The starting design is a 119-residue nanobody that sits across helices, a strand and loops of an SRPBCC family protein, using its framework as well as all three CDRs. Every structure and binding outcome described here is computed, not measured.

Target sequence: MQTIEKSIEVDAPVGTVYNQWTQFEEFPLFMEGVERVEQLDDRRLHWVARFGGKRKEWDAEIVEQVPDQRVAWRSISGTPNEGQVRFTPTDRNGTVITLRLNFEPETTMERIAGSLGMVGSRVESDLRHFKDFIQHRQTETGAWRGEIRGGQTSGPGDSGAQ

Starting nanobody: EVQLVESGGGLVQAGGSLRLSCAASGFTFSSNDMYWYRQAPGKQRVVVASIYPNGSAAYSNSVKGRFTISRDNAKNTVYLQMNSLKPEDTAVYYCARKIPGEPPRLRHWGQGTQVTVSS

Folding the sequences together gives this model.
């Protein structure tokens, strides 16, 4: 497994940023490489995305979700991957998003190096697009405030923006 | 009761244009985000465009630069102007609104309008 970790600072409160992140099915509207996300239930997602022109498809399970703090997931079928996004408030009522991805690399050293660079650049671009989306909008499109721990959902939160 | 009624679909040659309309009722239209989705034969519905109450819009990469979403809050209507149509745009197009308080996948849907783009 190879690891990519990227961060970006967003001029929006942590609650707004986190709430927007829970709107997974809207990711194609700003993440260039994401073709579709289907939320199957409160914990399971189906993803279709492109990396370097290669279409990848997988199901993912959210294994931890804590409001305003983090979402962690792993693939349960298709392309192997896992990851975590963390949200850290700043002193100026902003948010730092830190995204960590673990994925299977290509098999040669040349392909491994190219894959890391490509995935890293795509993650940075997607984070910038998310930043632009939420900053220009200034409010989230919705929210899910439930908690997931050890793969079990508790206390679903209020609905998002009205 | 929420109702979303799409119209304006039809058969068009590649490179042509169509304008879809969606008449909405049963909720406060002017304060709601509105969405267009499409479902190609044998495929799942996928989001195409969204428009916010203030008129700000977002588009999936597959239609950016070719499609324009707009709204008329006085008429409770959302539009999709589709230009430079391609055969891969062939689909049933659905107007949608989110259902509050549920996981974000739930929507109120219209009946859909068929768009067929011939080569």
């Amino acid at each position: 497994m190879q690891t990519i970790e990227k961060s970006i600072e967003v001029d929006a409160p942590v609650g707004t940023v986190y709430n927007q992140w829970t709107q997974f099915e809207e990711f194609p509207l700003f993440m260039e490489g994401v073709e579709r996300v289907e939320q199957l239930d409160d914990r399971r997602l189906h993803w279709v995305a492109r990396f370097g022109g290669k279409r990848k498809e997988w199901d993912a399970e959210i294994v931890e979700q804590v409001p305003d703090q983090r979402v962690a997931w792993r693939s349960i079928s298709g392309t192997p991957n896992e990851g975590q996004v963390r949200f850290t408030p700043t002193d100026r009522n902003g948010t730092v998003i830190t995204l960590r991805l673990n994925f299977e690399p290509e098999t040669t050293m040349e392909r491994i190096a190219g894959s890391l660079g490509m995935v890293g650049s795509r993650v940075e671009s997607d984070l910038r697009h998310f930043k632009d989306f939420i900053q220009h909008r200034q409010t989230e499109t919705g929210a899910w405030r439930g908690e997931i721990r050890g793969g079990q959902t508790s206390g679903p939160g209020d609905s998002g923006a009205q | 009761e929420v109702q979303l009624v799409e119209s304006g679909g039809g058969l068009v040659q590649a490179g042509g244009s169509l304008r879809l309309s969606c008449a909405a009722s049963g909720f406060t239209f002017s304060s709601n985000d509105m969405y267009w989705y499409r479902q190609a034969p044998g495929k799942q519905r996928v989001v195409v465009a969204s428009i916010y109450p203030n008129g700000s819009a977002a588009y999936s990469n597959s239609v950016k630069g070719r499609f324009t979403i707009s709204r008329d809050n006085a008429k409770n209507t959302v539009y999709l102007q589709m230009n430079s149509l391609k055969p891969e745009d062939t689909a049933v197009y659905y107007c949608a609104r989110k259902i509050p308080g549920e996981p974000p996948r739930l929507r109120h849907w219209g009946q859909g309008t068929q768009v067929t783009v011939s080569s």

Numbering is sequential along each chain and follows no antibody scheme. In CDR1, Asp33 forms a salt bridge with target Arg137, and Tyr35 hydrogen-bonds to target Glu26. Tyr52 of CDR2 lies against target Phe133, Arg137 and Thr141. In CDR3, Lys98 and Arg107 pair with target Glu26 and Glu25, respectively. Framework Gln44 and Val46 rest on target Arg36, and Val47 on target Pro28 and Leu29. This design is the first baseline, the best so far, on which each mutant is built and against which it is compared.

## Lys98Pro

The Lys98Pro mutant is predicted to be a weaker binder than the baseline. Besides its salt bridge to target Glu26, the lysine hydrogen-bonds to target Gln23 and Thr141. Proline can do neither, a likely explanation, although the mutant cannot be placed reliably. The baseline stands.

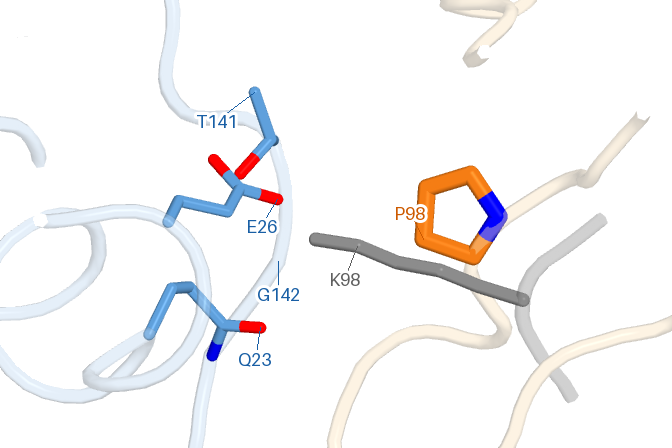
Lys98Pro, with the old side chain gray, the new one orange, and target Gln23, Glu26 and Thr141 blue. These views use one predicted model apiece and draw its polar contacts as dashes; some don't hold up in repeat predictions, and the text doesn't count them.

## Ser50Trp/Arg105Tyr

Ser50Trp/Arg105Tyr is expected to leave the nanobody less able to bind. In the baseline, Ser50 of CDR2 grazes target Leu29, and Arg105 of CDR3 rests on target Gln39. No dependable pose emerges, so this mutant alone cannot show which aromatic ring is responsible. The pair is dropped.

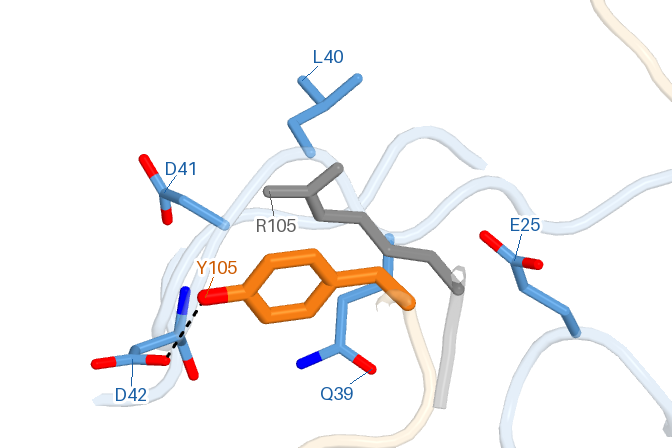
Arg105Tyr beside target Glu25 and Gln39 to Asp42.

## Arg105Tyr

Carrying Arg105Tyr alone, the nanobody is improved in predicted binding, and becomes the baseline. The tyrosine keeps the contact with target Gln39 and extends it to Asp41 and Asp42, hydrogen-bonding to the latter's side chain and backbone. A ring with a hydroxyl appears to suit this polar stretch. Binder Arg107 meanwhile switches from target Glu25 to Glu26. By inference, the bulky Trp50 caused the previous loss.

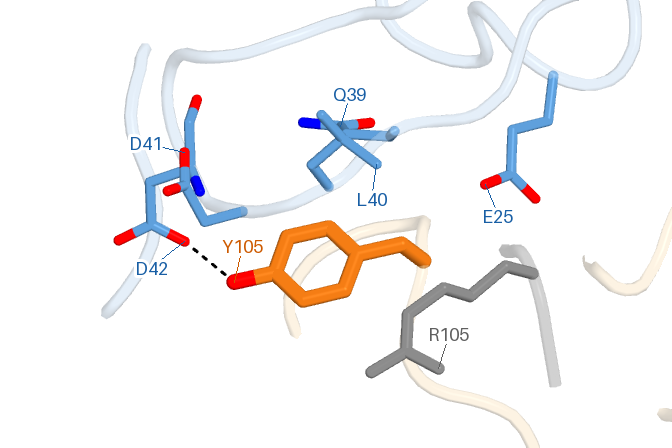
Arg105Tyr with target Gln39, Asp41 and Asp42.

## Glu102Tyr

The Glu102Tyr mutant is expected to show stronger binding than the baseline, and is carried forward. The CDR3 glutamate has no stable partner, whereas tyrosine lies against target Trp144 and Gly157, plausibly adding aromatic packing. The pose also shifts, moving binder Ala58 from target Leu29 to Phe133, so the gain may not be wholly local.

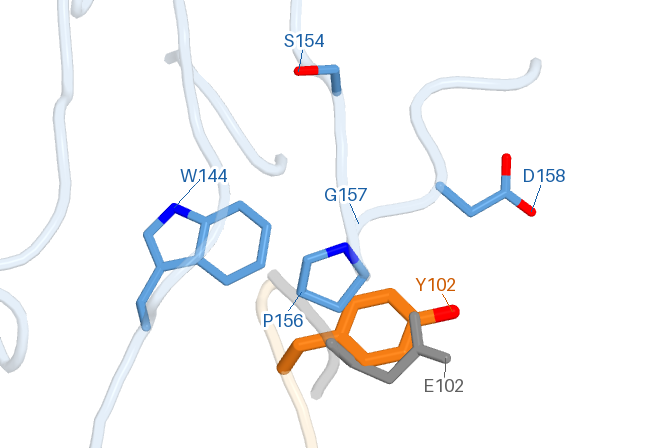
Glu102Tyr with target Trp144, Pro156 and Gly157.

## Lys98Tyr/Pro104Phe

With Lys98Tyr/Pro104Phe, computed binding falls far below the baseline, which is retained. Binder Lys98 had engaged target Gln23 and Glu26, and Pro104 had rested on target Asp41. The mutant's placement is uncertain. Losing the charge may matter, as may replacing a proline that restrains CDR3.

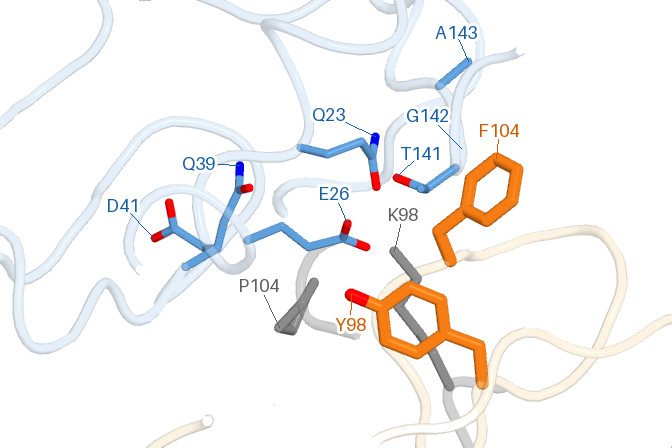
Lys98Tyr/Pro104Phe laid onto the earlier design's pose, with target Gln23, Glu26, Asp41 and Thr141.

## Tyr102His

The Tyr102His mutant is modelled as a weaker binder than the baseline, so tyrosine stays. Histidine does not hold the contacts with target Trp144 and Gly157, and neighbouring binder Pro103 leaves target Gln39 and Asp42. Binder Lys98 regains hydrogen bonds to target Thr141, but these apparently do not offset the poorer packing of a smaller, more polar ring.

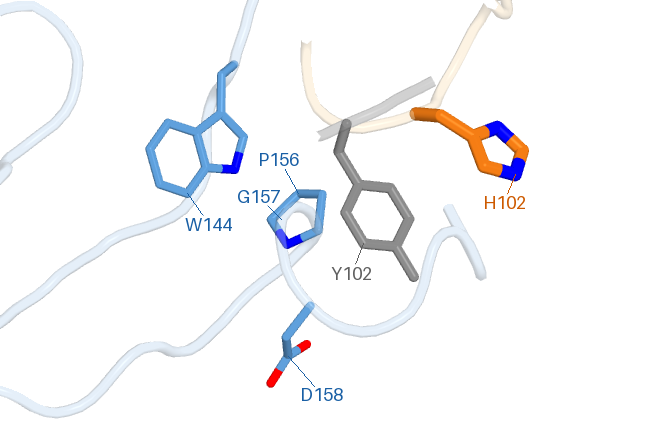
Tyr102His with target Trp144, Pro156 and Gly157.

## Tyr52Phe/Asn54Ser

Tyr52Phe/Asn54Ser is predicted to leave the nanobody about as able to bind, and is not adopted. Phenylalanine keeps the contact with target Arg137 but loses Thr141, while neither residue at binder position 54 has a steady partner. The tyrosine hydroxyl therefore seems dispensable.

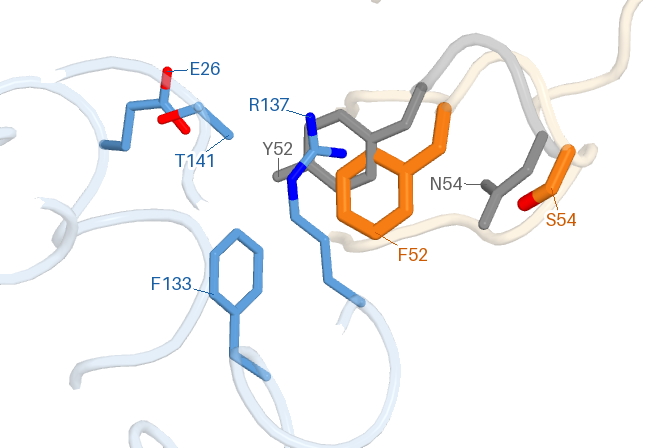
Tyr52Phe/Asn54Ser with target Phe133, Arg137 and Thr141.

## Ala58Val

Carrying Ala58Val, the nanobody is severely impaired in predicted binding, and alanine is kept. Its methyl group, in CDR2, sits against target Phe133. The valine mutant yields no trustworthy pose, suggesting that this spot has little room for a branched side chain.

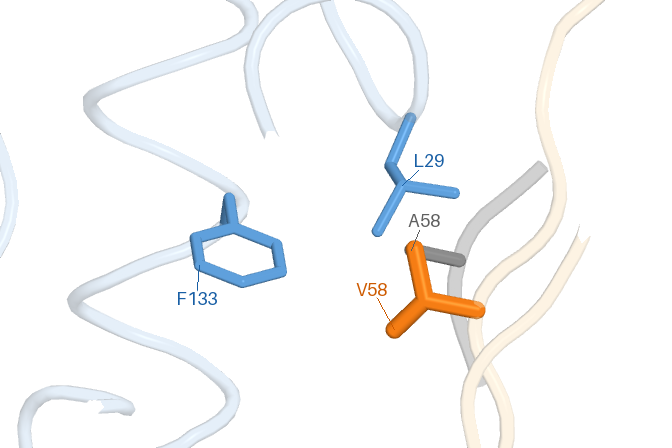
Ala58Val with target Leu29 and Phe133.

## Ala58Ser/Lys98Pro

The Ala58Ser/Lys98Pro mutant is expected to bind much more weakly than the baseline, and is discarded. It makes the residue facing target Phe133 polar and removes the lysine that engages target Gln23 and Glu26. No reliable complex results. Since Lys98Pro was already unfavorable alone, the serine's own effect is unknown.

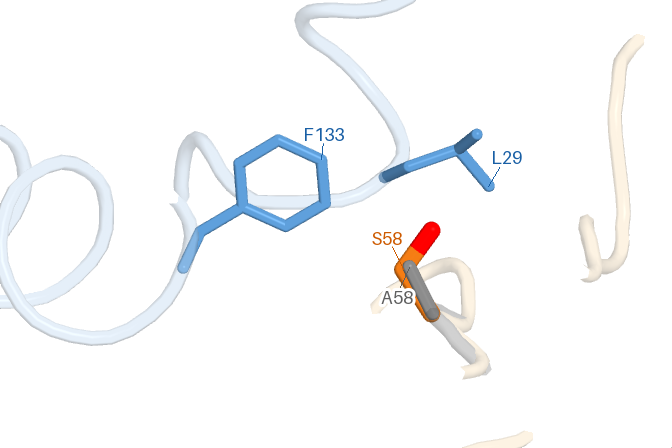
Ala58Ser laid onto the earlier design's pose, with target Leu29 and Phe133.

## Asp33Ser

Asp33Ser sends computed binding sharply down, leaving the baseline in place. Here the aspartate only brushes target Thr141, and serine has no lasting contact, so local interactions do not explain the size of the loss. The pose shifts, with binder Tyr102 leaving target Trp144, which may point to an indirect role in positioning the loops.

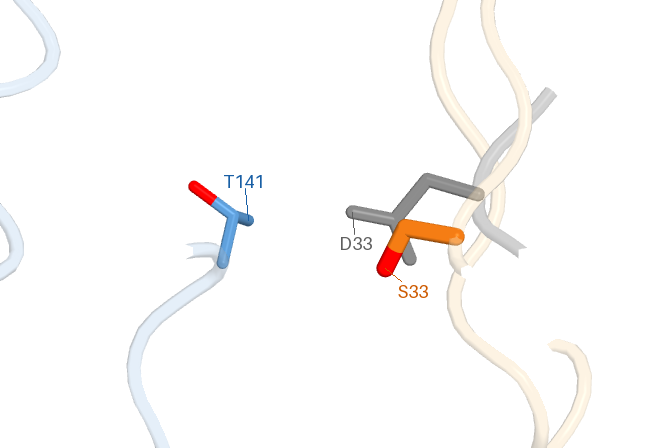
Asp33Ser beside target Thr141.

## Tyr105Met/Arg107Asn

The Tyr105Met/Arg107Asn mutant is predicted to be a far weaker binder, and is rejected. In the current baseline, Tyr105 hydrogen-bonds to target Gln23 and Arg107 pairs with target Glu25. In the shifted pose, methionine lies on target Gln39 and Asp41, while asparagine finds no regular partner. The lost salt bridge is a plausible cause, but it is not isolated, and binder Lys43 also nears the like charge of target Arg55.

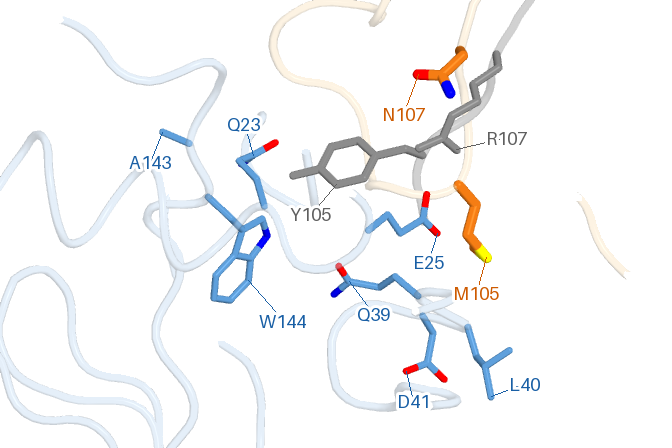
Tyr105Met/Arg107Asn with target Gln23, Glu25, Gln39 and Asp41.

## Tyr35His/Tyr102Asp

Tyr35His/Tyr102Asp is expected to leave the nanobody much less able to bind, so both tyrosines remain. Binder His35 scarcely reaches target Glu26, losing the tyrosine's hydrogen bond. Binder Asp102 still touches target Trp144 and adds hydrogen bonds to the backbone of Trp144, Arg145 and Ser159, but the pose moves and binder Ala58 leaves target Phe133. New hydrogen bonds evidently need not make a better interface.

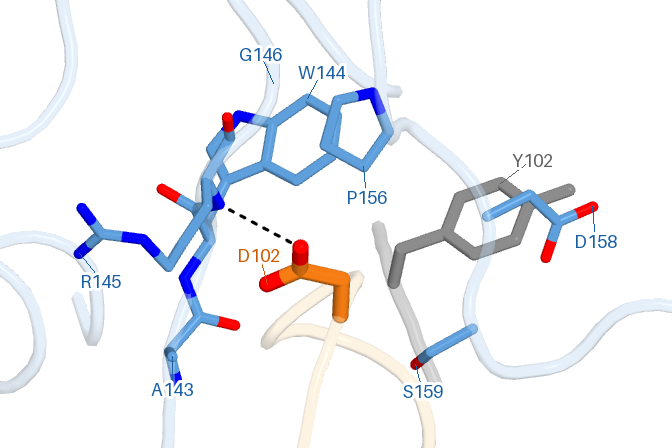
Tyr102Asp with target Trp144, Arg145 and Ser159.

## Asp33Asn/Ser50Leu

Carrying Asp33Asn/Ser50Leu, the nanobody is essentially unchanged in predicted binding, and the baseline holds. Asparagine grazes target Thr141 as aspartate does. Where serine only skims target Leu29, leucine packs against Leu29, Phe133 and Thr141. This added packing may be offset by a shift that separates binder Tyr102 from target Trp144.

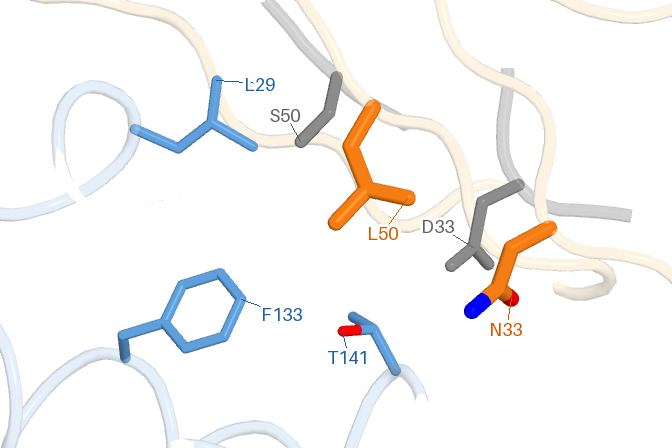
Asp33Asn/Ser50Leu with target Leu29, Phe133 and Thr141.

## Tyr52Ala/Asn54Asp

The Tyr52Ala/Asn54Asp mutant is expected to show stronger binding, and becomes the baseline. Alanine gives up target Thr141 and barely reaches Arg137, and binder position 54 still lacks a stable contact, so neither site explains the gain directly. Removing the ring may let the nanobody settle differently: its Tyr37 now hydrogen-bonds to target Glu25 and its Lys98 to target Thr141, although its Tyr102 loses target Trp144.

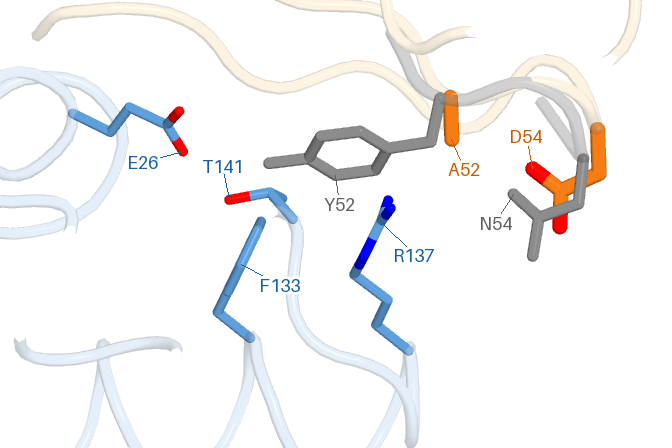
Tyr52Ala/Asn54Asp with target Phe133, Arg137 and Thr141.

## Tyr35Leu/Tyr59Thr

With Tyr35Leu/Tyr59Thr, computed binding is down against the baseline, and the pair is set aside. Leucine still touches target Glu26 but cannot hydrogen-bond to it. Binder position 59 makes only glancing contact with target Leu29 either way, and loses Pro28. The missing hydrogen bond is the likelier cause, though unproven, and binder Arg107 also loses its salt bridge to target Glu26.

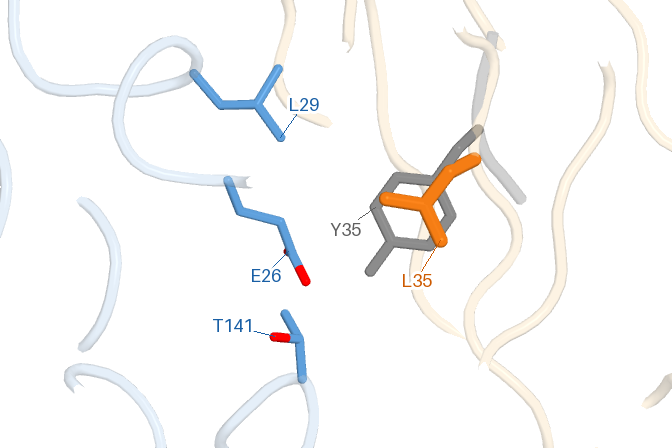
Tyr35Leu with target Glu26, Leu29 and Thr141.

## Asp54Asn/Tyr105Ile

The Asp54Asn/Tyr105Ile mutant is predicted to be a stronger binder than the baseline, and replaces it. The restored asparagine now hydrogen-bonds to the backbone of target His136 and Arg137, and binder Ser56 packs against both. Isoleucine surrenders the tyrosine's contacts with target Gln39, Asp41 and Asp42, and only brushes Glu25. The gain may thus lie in CDR2, where an amide can donate hydrogen bonds that a carboxylate cannot, but the two mutations are not separated.

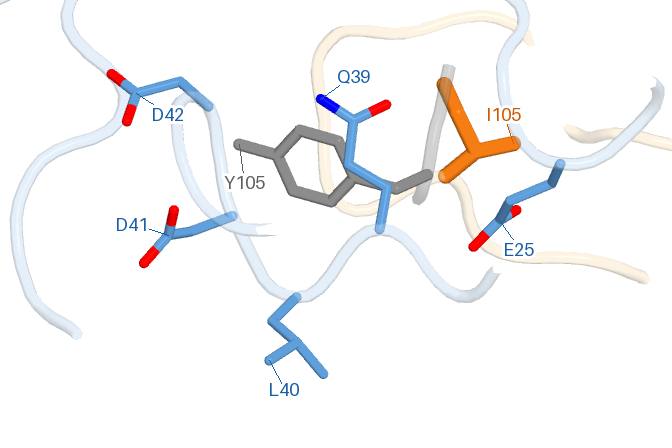
Tyr105Ile with target Glu25, Gln39, Asp41 and Asp42.

## The resulting interface

The best design overall carries Tyr52Ala/Glu102Tyr/Arg105Ile relative to the start. It is predicted to bind far better than the start, with a confidently modelled interface.

Final nanobody: EVQLVESGGGLVQAGGSLRLSCAASGFTFSSNDMYWYRQAPGKQRVVVASIAPNGSAAYSNSVKGRFTISRDNAKNTVYLQMNSLKPEDTAVYYCARKIPGYPPILRHWGQGTQVTVSS

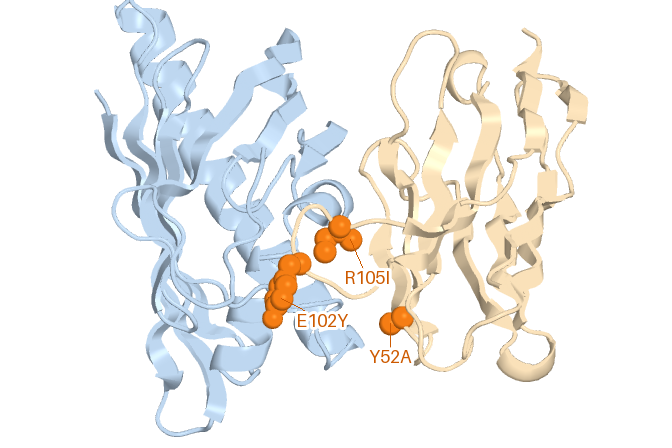
The whole final complex, with the target pale blue, the binder pale orange, and side chains that differ from the start as orange spheres.

The predictions favor a binder that meets target Glu25 and Glu26 with positive charges at positions 107 and 98 and a hydrogen-bonding tyrosine at 35. Around this polar core, they favor tyrosine at 102 near target Trp144, alanine at 58 against target Phe133, and the retained framework contacts with target Pro28, Leu29 and Arg36. Target His136 and Arg137 are best served by a small residue at 52 combined with asparagine at 54, while binder Asp33 pairs with the arginine. Position 105 is less prescriptive: tyrosine improves on arginine, yet the best design has an isoleucine that hardly touches the target.

The predictions disfavor replacing binder Lys98, valine at 58, serine at 33, histidine at 102 and, by inference, tryptophan at 50, although leucine there is tolerated alongside Asn33. They also argue against removing binder Tyr35 or Arg107, though that evidence comes only from paired mutations.